Interviewer: What surface does the binder cover?

Designer: A patch of helices and loops, mixing hydrophobic and charged side chains, on a retrotransposon gag domain-containing protein from Linum trigynum. Nothing here has been made or assayed, so structures and outcomes alike are predictions.

Interviewer: The target sequence is: MLRGSVVFRGKEGECPRSHLRQFHELIDGIKINAVPVDAIQLRYFPFTLEGQAKEWLDTRPPGSITTFANLEDKFLTRYHPPSKTADL

The starting antibody Fv, numbered sequentially along each chain, is: VH: QVQLVQSGAEVKKPGSSVKVSCKASGYTYTINWANWVRQAPGQGLEWMGWIDVNDGYAYYNPKFKGRVTITADKSTSTAYMELSSLRSEDTAVYYCARDGYYGGMAYWGQGTTVTVSS VL: DIVMTQSPDSLAVSLGERATINCRSSQSYNKILAPLLLEWYQQKPGQPPKLLIYKASNRASGVPDRFSGSGSGTDFTLTISSLQAEDVAVYYCFHNFISSSTFGGGTKVEIK

Modelled complex:
């Protein structure tokens, strides 16, 4: 099975948790000796965002994102609020 | 408007070190990465490393490991590249570059010529 | 480590004709991610490099539509559909791979 593009635009109907799952699967295919996974994730996650989602990321306060866990939490808060998380 | 202004040309003796600065103005992106790229006379582009200006963690081309140190001062939006143990083949133009809104090195400094006299 | 190989080393093309520059990576880690990592740069004598293409196929701001990028996996192409005098430059591909980031060797484009 060919995987589709890994792109998230922030549109209605896009699932942020499905996007994160696809992104983690993409990252599992990358091994760079002596480079932490966190650094790989931080470098490439922005490349998977377009439209409103890219704009959202680039309007975060300077210095507010320093780890991928931090970015992931902010992304889910913006696009998958806790009340919707309970429905999983 | 984003501008990157680099420190001036340097003439150095073999065995010494050089530190080049690159100050950004108008750069307001949350993801804040600075690259260093060099070019020897008549040669191609060579990526040296980059730094996340926000946390100060740098990544290096293994070719330069042990000789290059990349640092940043977040409060002045300035990145630095220091190359030690200079030799004649380090004579080059040294560029800084910052990522654009959609990715890629969209903003470049004017370049800093470093001449290592033999 | 990844090696980026450009071909040809130099290319002479008549004004208004098509120029094609190839870039091949020594390996690809992920067919979906690999296009996202590829960039093209133009450099004229005495000037800094200029970003032309990011994510293999997206033109940077202000880049004329005669420039296009394509490819996936290990094989990528920069095309100038109708060469202009101002397009005389050296063109570099760049593979954005954190500490393994690297430029190709460059392709010099000239007017025939």
């Amino acid at each position: 099975m060919l995987r589709g593009s890994v792109v998230f635009r922030g549109k209605e109907g896009e699932c942020p948790r499905s996007h994160l799952r696809q992104f983690h699967e993409l990252i599992d295919g990358i091994k760079i000796n002596a480079v932490p996974v966190d650094a790989i994730q931080l470098r490439y996650f922005p490349f998977t965002l377009e439209g409103q989602a890219k704009e959202w990321l680039d309007t975060r306060p300077p210095g507010s994102i320093t780890t991928f866990a931090n970015l992931e939490d902010k992304f889910l808060t913006r696009y998958h609020p806790p009340s919707k998380t309970a429905d999983l | 408007q984003v501008q990157l202004v680099q420190s001036g040309a340097e003439v150095k003796k073999p065995g010494s070190s050089v530190k080049v600065s690159c100050k950004a103005s108008g750069y307001t992106y949350t993801i804040n990465w600075a690259n260093w790229v060099r070019q020897a006379p008549g040669q191609g582009l060579e990526w040296m490393g980059w730094i996340d200006v926000n946390d100060g963690y740098a990544y290096y081309n293994p070719k330069f490991k042990g000789r290059v140190t990349i640092t940043a001062d977040k409060s002045t939006s300035t990145a630095y590249m220091e190359l030690s143990s200079l030799r004649s083949e380090d004579t080059a133009v040294y560029y800084c570059a910052r990522d654009g809104y959609y990715g890629g090195m969209a903003y470049w400094g004017q370049g800093t010529t470093v001449t290592v006299s033999s | 480590d990844i090696v980026m190989t450009q071909s040809p080393d130099s290319l002479a093309v008549s004004l208004g004709e098509r120029a094609t520059i190839n870039c091949r990576s020594s390996q690809s880690y992920n067919k979906i991610l690999a296009p996202l990592l590829l960039e093209w740069y133009q450099q004229k004598p005495g000037q800094p490099p200029k970003l032309l293409i990011y994510k293999a196929s997206n033109r940077a701001s202000g880049v004329p539509d005669r420039f296009s990028g394509s490819g996936s996996g290990t094989d990528f192409t920069l095309t100038i559909s109708s060469l202009q005098a101002e397009d005389v430059a050296v063109y570099y591909c760049f593979h954005n791979f954190i500490s393994s980031s690297t430029f190709g060797g460059g392709t010099k484009v000239e007017i025939k």

We compare each candidate with the template, the best design so far. What does VH T30L/Y59R do?

Designer: VH Thr30 rests against target Arg60 and hydrogen-bonds to its backbone, while VH Tyr59 covers target Val35 and Ala39. The candidate is inferior by the score, with no reliable placement. Leucine lacks threonine's hydroxyl and arginine brings charge to a nonpolar spot, so either could be responsible.

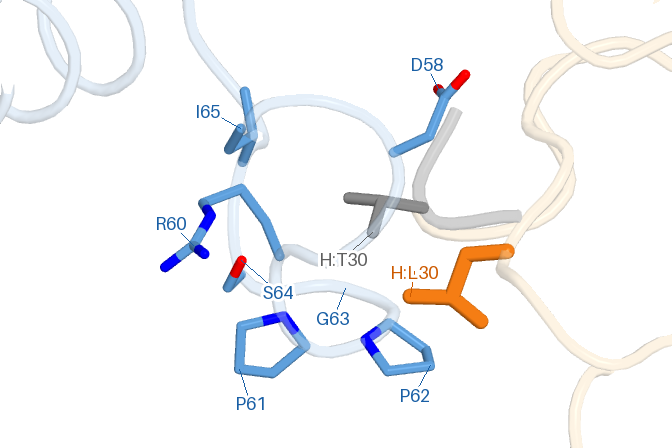
VH T30L overlaid on the template's pose near target Arg60, with the old side chain gray, the new one orange and target residues blue. Throughout, dashed lines are the polar contacts of just the one model drawn; only those that persist from model to model count as bonds in the text.

Interviewer: And VL S99V?

Designer: VL Ser99 grazes target Ile32 and Val35. The predicted effect is neutral, so the template stays. Valine settles against target Val35, and VH Thr30 picks up target Asp58, but these contacts apparently add little.

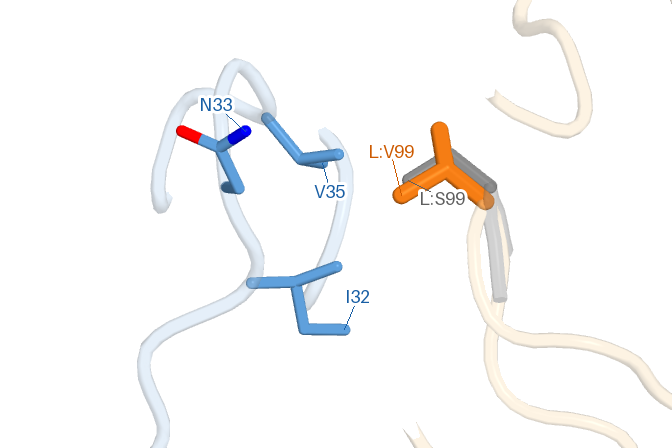
VL S99V beside target Ile32, Asn33 and Val35.

Interviewer: What about VL L33I/S99E?

Designer: VL Leu33 touches target Ile30, and VL Ser99 skims target Ile32 and Val35. This pair is less likely to bind, by the model, and its pose is uncertain. Isoleucine's earlier branching may fit poorly, or glutamate's charge may be costly among hydrophobic neighbours.

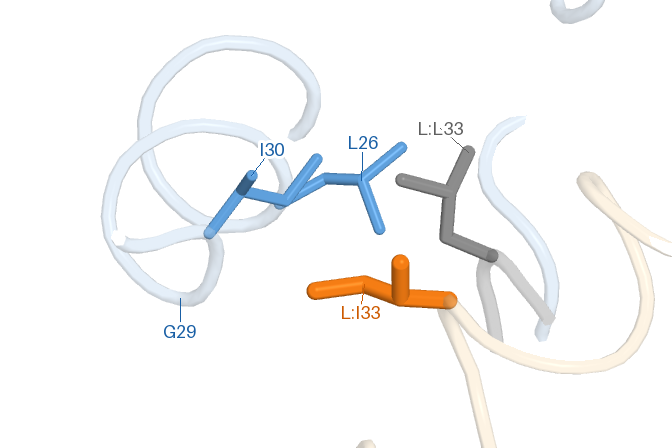
VL L33I with target Leu26, Gly29 and Ile30.

Interviewer: How does VL F97W fare?

Designer: VL Phe97, in CDR-L3, lies against target Ile30 and Ile32. Tryptophan is about level by the score and is not kept. Its larger ring meets target Tyr44 instead, which looks like an even trade.

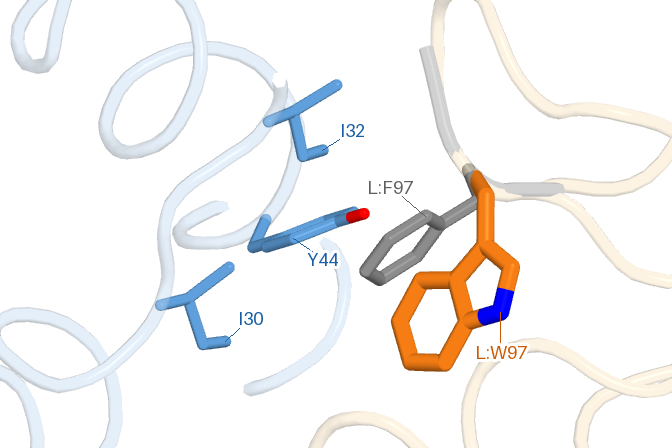
VL F97W among target Ile30, Ile32 and Tyr44.

Interviewer: And VL S99Y?

Designer: This replaces the serine at the fringe of target Ile32 and Val35. The predicted effect is negative, and no dependable pose emerges. Since valine is tolerated, the site may accept a compact side chain but lack room for a ring.

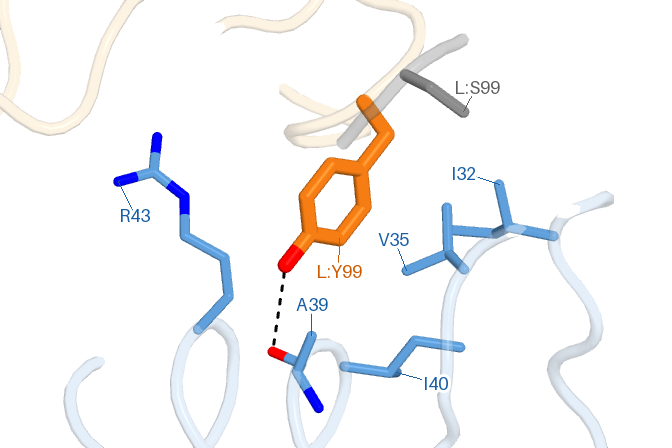
VL S99Y near target Ile32, Val35 and Ile40.

Interviewer: What does VH Y59R do alone?

Designer: It removes the ring lying over target Val35 and Ala39. The candidate is inferior by the score and cannot be placed reliably. This substitution therefore hurts without VH T30L, probably because those nonpolar residues suit an aromatic face better than a charged group.

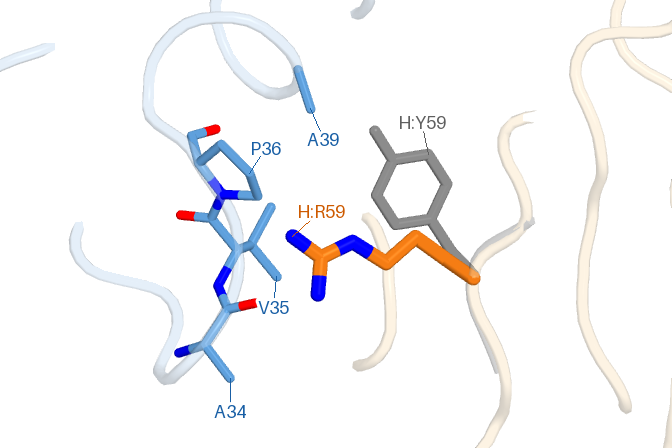
VH Y59R overlaid on the template's pose, by target Val35, Pro36 and Ala39.

Interviewer: What about VH W33R?

Designer: VH Trp33 spans target Leu42, Arg43 and Pro46. By the model, the variant is less likely to bind. Its contacts are unresolved, but it plausibly loses a broad packing surface while setting one positive charge beside another.

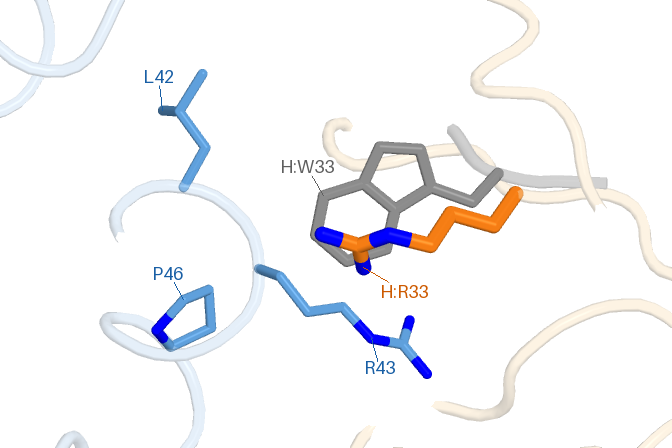
VH W33R facing target Leu42, Arg43 and Pro46.

Interviewer: And VH Y101F/VL L33K?

Designer: VH Tyr101 lies along target Lys54, Glu55 and Asp58, its backbone hydrogen-bonding to that lysine. VL Leu33 meets target Ile30. The predicted effect is negative, leaving no trustworthy geometry. The missing hydroxyl could matter among charged neighbours, as could putting lysine against a hydrophobic residue.

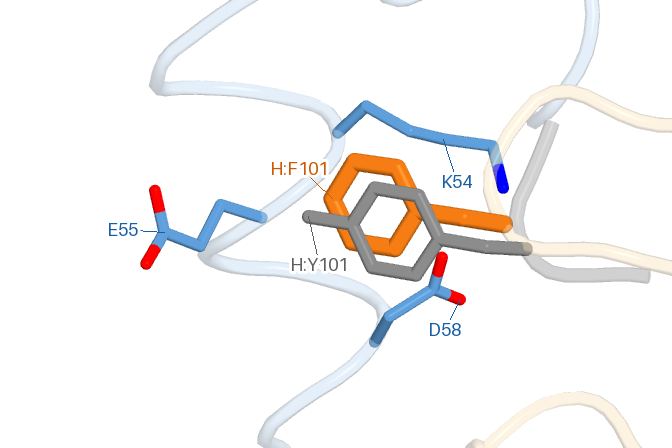
VH Y101F alongside target Lys54, Glu55 and Asp58.

Interviewer: What happens with VL K55D?

Designer: VL Lys55 leans on target Phe47 and hydrogen-bonds to its backbone. Aspartate is inferior by the score, with the pose unsettled. It is shorter and cannot donate a hydrogen bond to a backbone carbonyl, which may explain the loss.

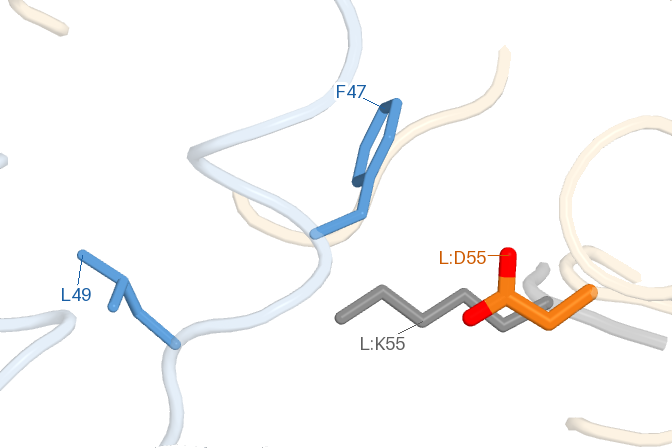
VL K55D near target Phe47 and Leu49.

Interviewer: How about VH W33F/VL I98L?

Designer: VH Trp33 covers target Leu42, Arg43 and Pro46. VL Ile98 nestles among target Ile32, Val35, Ile40, Arg43 and Tyr44, its backbone hydrogen-bonding to the tyrosine. The pair is less likely to bind, by the model, and has no clear placement. Both substitutions stay hydrophobic, so exact shape seems to matter at one position at least.

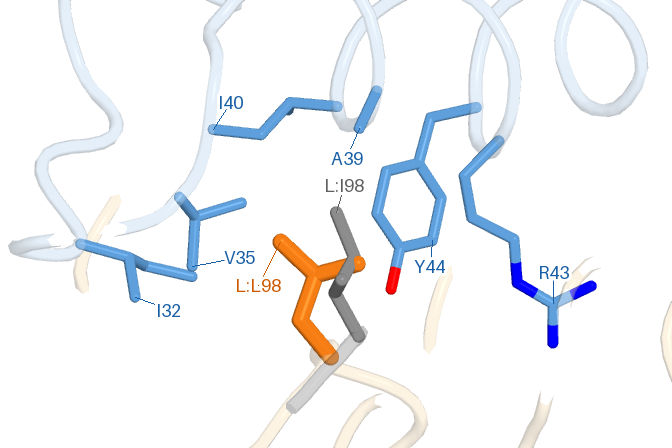
VL I98L amid target Ile32, Val35, Ile40 and Tyr44.

Interviewer: And VL N96K?

Designer: VL Asn96 hydrogen-bonds to target Arg43, bonds through its backbone to target Tyr44, and touches target Phe47. The predicted effect is negative. No reliable pose results, but lysine's side chain cannot accept a hydrogen bond from arginine and would probably repel it.

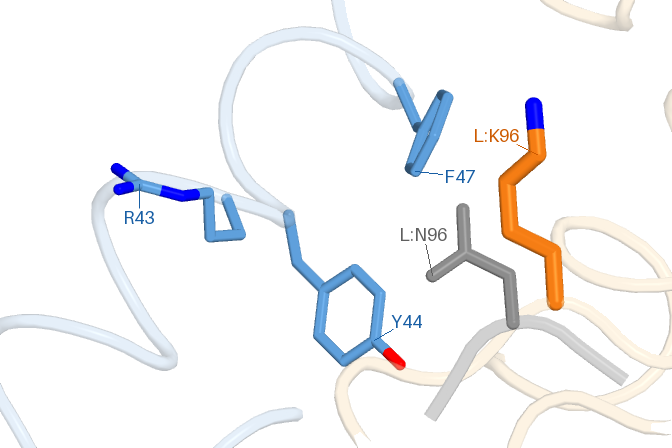
VL N96K with target Arg43, Tyr44 and Phe47.

Interviewer: What does VL F97L do?

Designer: It replaces the ring resting on target Ile30 and Ile32. The candidate is far superior by the score and becomes the template. Leucine keeps both contacts, while VL Tyr29 gains target Gly29 and Ile30, and VH Thr30 gains target Ile65. As tryptophan brings no benefit, I infer that rings are tolerated but a smaller aliphatic group lets the surrounding loops seat better.

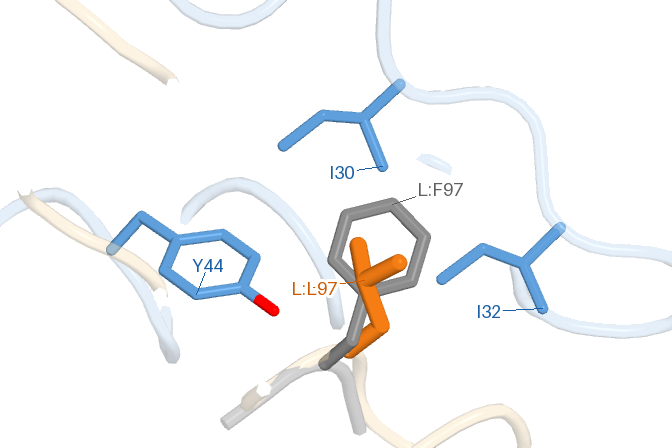
VL F97L among target Ile30, Ile32 and Tyr44.

Interviewer: On that template, what about VH Y29K/I31N?

Designer: In CDR-H1, VH Tyr29 contacts target Asp58, and VH Ile31 contacts target Leu57. The predicted effect is strongly negative. Lysine hardly reaches the aspartate despite their opposite charges, and asparagine finds no steady partner. VH Thr30 also loses target Ile65 and its hydrogen bonds to the backbones of target Leu57 and Arg60. Packing by one or both of its neighbours probably positions the loop.

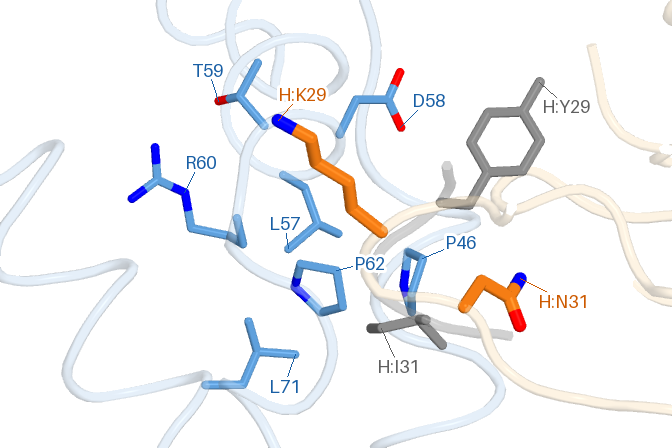
VH Y29K/I31N near target Leu57, Asp58 and Arg60.

Interviewer: And VH N54A?

Designer: VH Asn54 sits against target Gly63. The variant is about as likely to bind, by the model, so asparagine stays. Alanine only brushes target Gly63 and Ile65. VH Asp55 gains target Thr66 while VH Thr30 loses target Ile65, changes that may cancel.

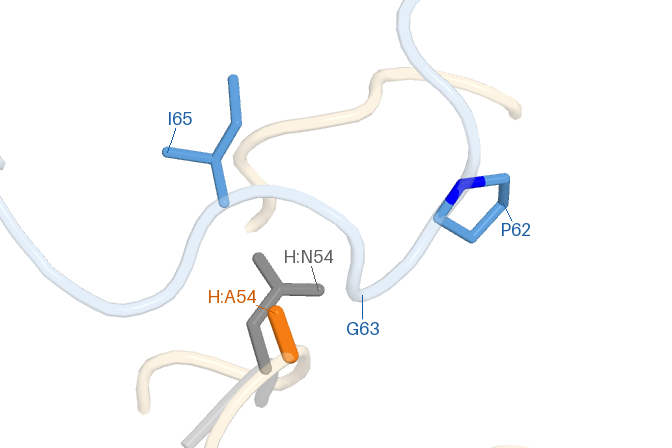
VH N54A beside target Pro62, Gly63 and Ile65.

Interviewer: How does VL L36F/K55Y fare?

Designer: VL Leu36 lightly touches target Leu26 and Phe47, and VL Lys55 holds that phenylalanine by packing and a hydrogen bond to its backbone. The candidate is far inferior by the score, without a credible pose. The rings may crowd this spot, or losing lysine may be costly, as VL K55D also suggests.

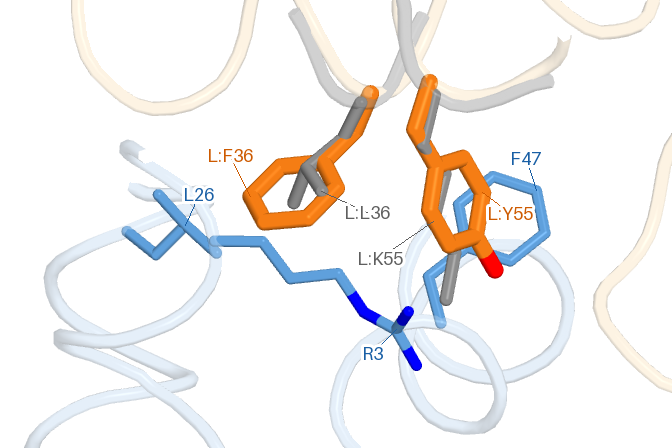
VL L36F/K55Y with target Arg3, Leu26 and Phe47.

Interviewer: What about VH D55L/Y59K?

Designer: VH Asp55 just reaches target Thr66, while VH Tyr59 covers target Val35, Pro36 and Ala39. The pair is much less likely to bind, by the model, and its contacts are uncertain. Given VH Y59R, I suspect the exchange of ring for charge, though lysine is not examined alone.

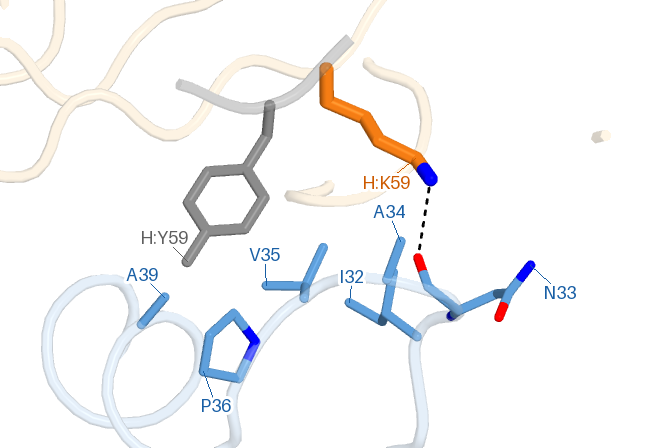
VH Y59K by target Val35, Pro36 and Ala39.

Interviewer: And VH D55F?

Designer: The aspartate has only that glancing contact with target Thr66. The predicted effect is neutral, and the template stands. Phenylalanine lies against target Ile65 and Thr66, and the contacts do not explain why this brings no gain.

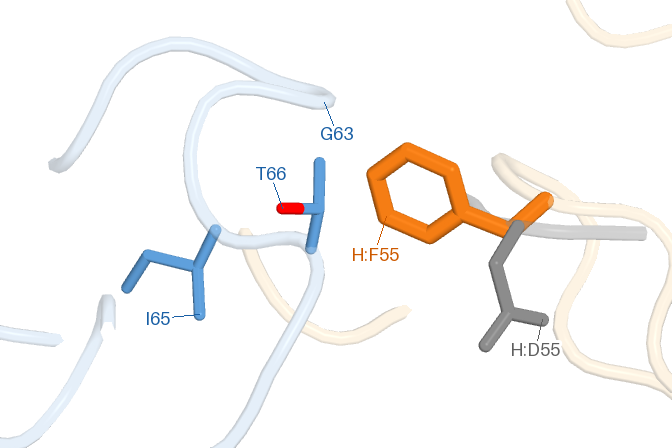
VH D55F near target Gly63, Ile65 and Thr66.

Interviewer: What happens with VH D52Y/Y101H?

Designer: VH Asp52 has no consistent target partner. VH Tyr101 rests on target Lys54 and Asp58, hydrogen-bonding through its own backbone to that lysine and also bonding to the backbone of target Glu55. The predicted effect is positive, and both substitutions are kept.

VH Tyr52 reaches target Leu42 and Thr66 and hydrogen-bonds to the backbone of target Ile65. VH His101 trades the bond with target Glu55 for one with Asp58, keeping its other contacts. VH Thr30 gains target Asp58 and VH Ile31 gains target Pro46 and Ile65, although VL Tyr29 loses target Ile30. Tyrosine may fill a gap and histidine may suit the aspartate, but their contributions cannot be separated.

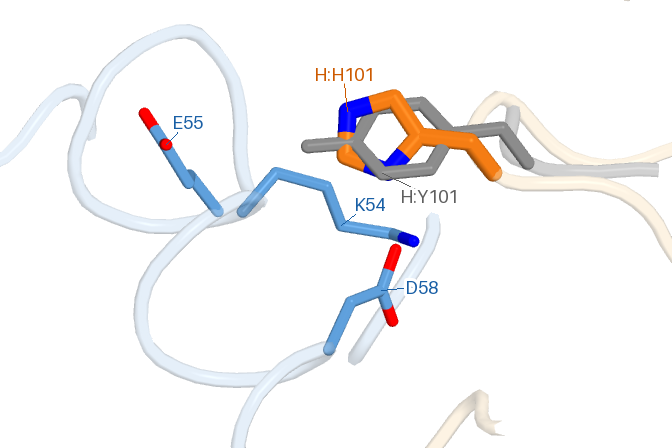
VH Y101H alongside target Lys54, Glu55 and Asp58.

Interviewer: Which design is best overall?

Designer: The one carrying VL F97L and VH D52Y/Y101H. It is far superior to the start by the score, with a confidently predicted interface. Its sequence is: VH: QVQLVQSGAEVKKPGSSVKVSCKASGYTYTINWANWVRQAPGQGLEWMGWIYVNDGYAYYNPKFKGRVTITADKSTSTAYMELSSLRSEDTAVYYCARDGHYGGMAYWGQGTTVTVSS VL: DIVMTQSPDSLAVSLGERATINCRSSQSYNKILAPLLLEWYQQKPGQPPKLLIYKASNRASGVPDRFSGSGSGTDFTLTISSLQAEDVAVYYCFHNLISSSTFGGGTKVEIK

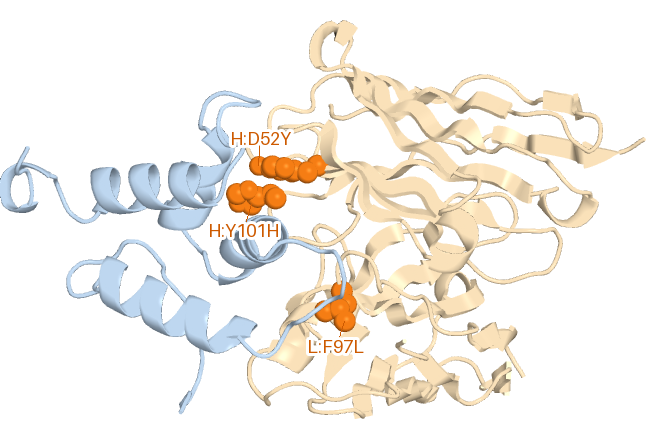
The final complex, with the target pale blue, the binder pale orange and side chains differing from the start as orange spheres.

Interviewer: So what does this target want from a binder?

Designer: The predictions favor closely fitted hydrophobic groups: VL Leu97 on target Ile30 and Ile32, VL Leu33 and VL Ile98 nearby, and VH Tyr59 over target Val35 and Ala39. Around target Arg43, they retain the broad rings of VH Trp33 and VH Trp50, a salt bridge from VH Asp99 and a hydrogen bond from VL Asn96. They also favor VL Lys55 as a donor to the backbone of target Phe47, packing side chains flanking VH Thr30, and VH Tyr52 together with VH His101, rings that both pack and hydrogen-bond.

They argue against positive charge at VH 33, VH 59 and VL 96, aspartate at VL 55, and a bulky ring at VL 99. Extra contact at the rim, as at VH 55, does not by itself improve predicted binding.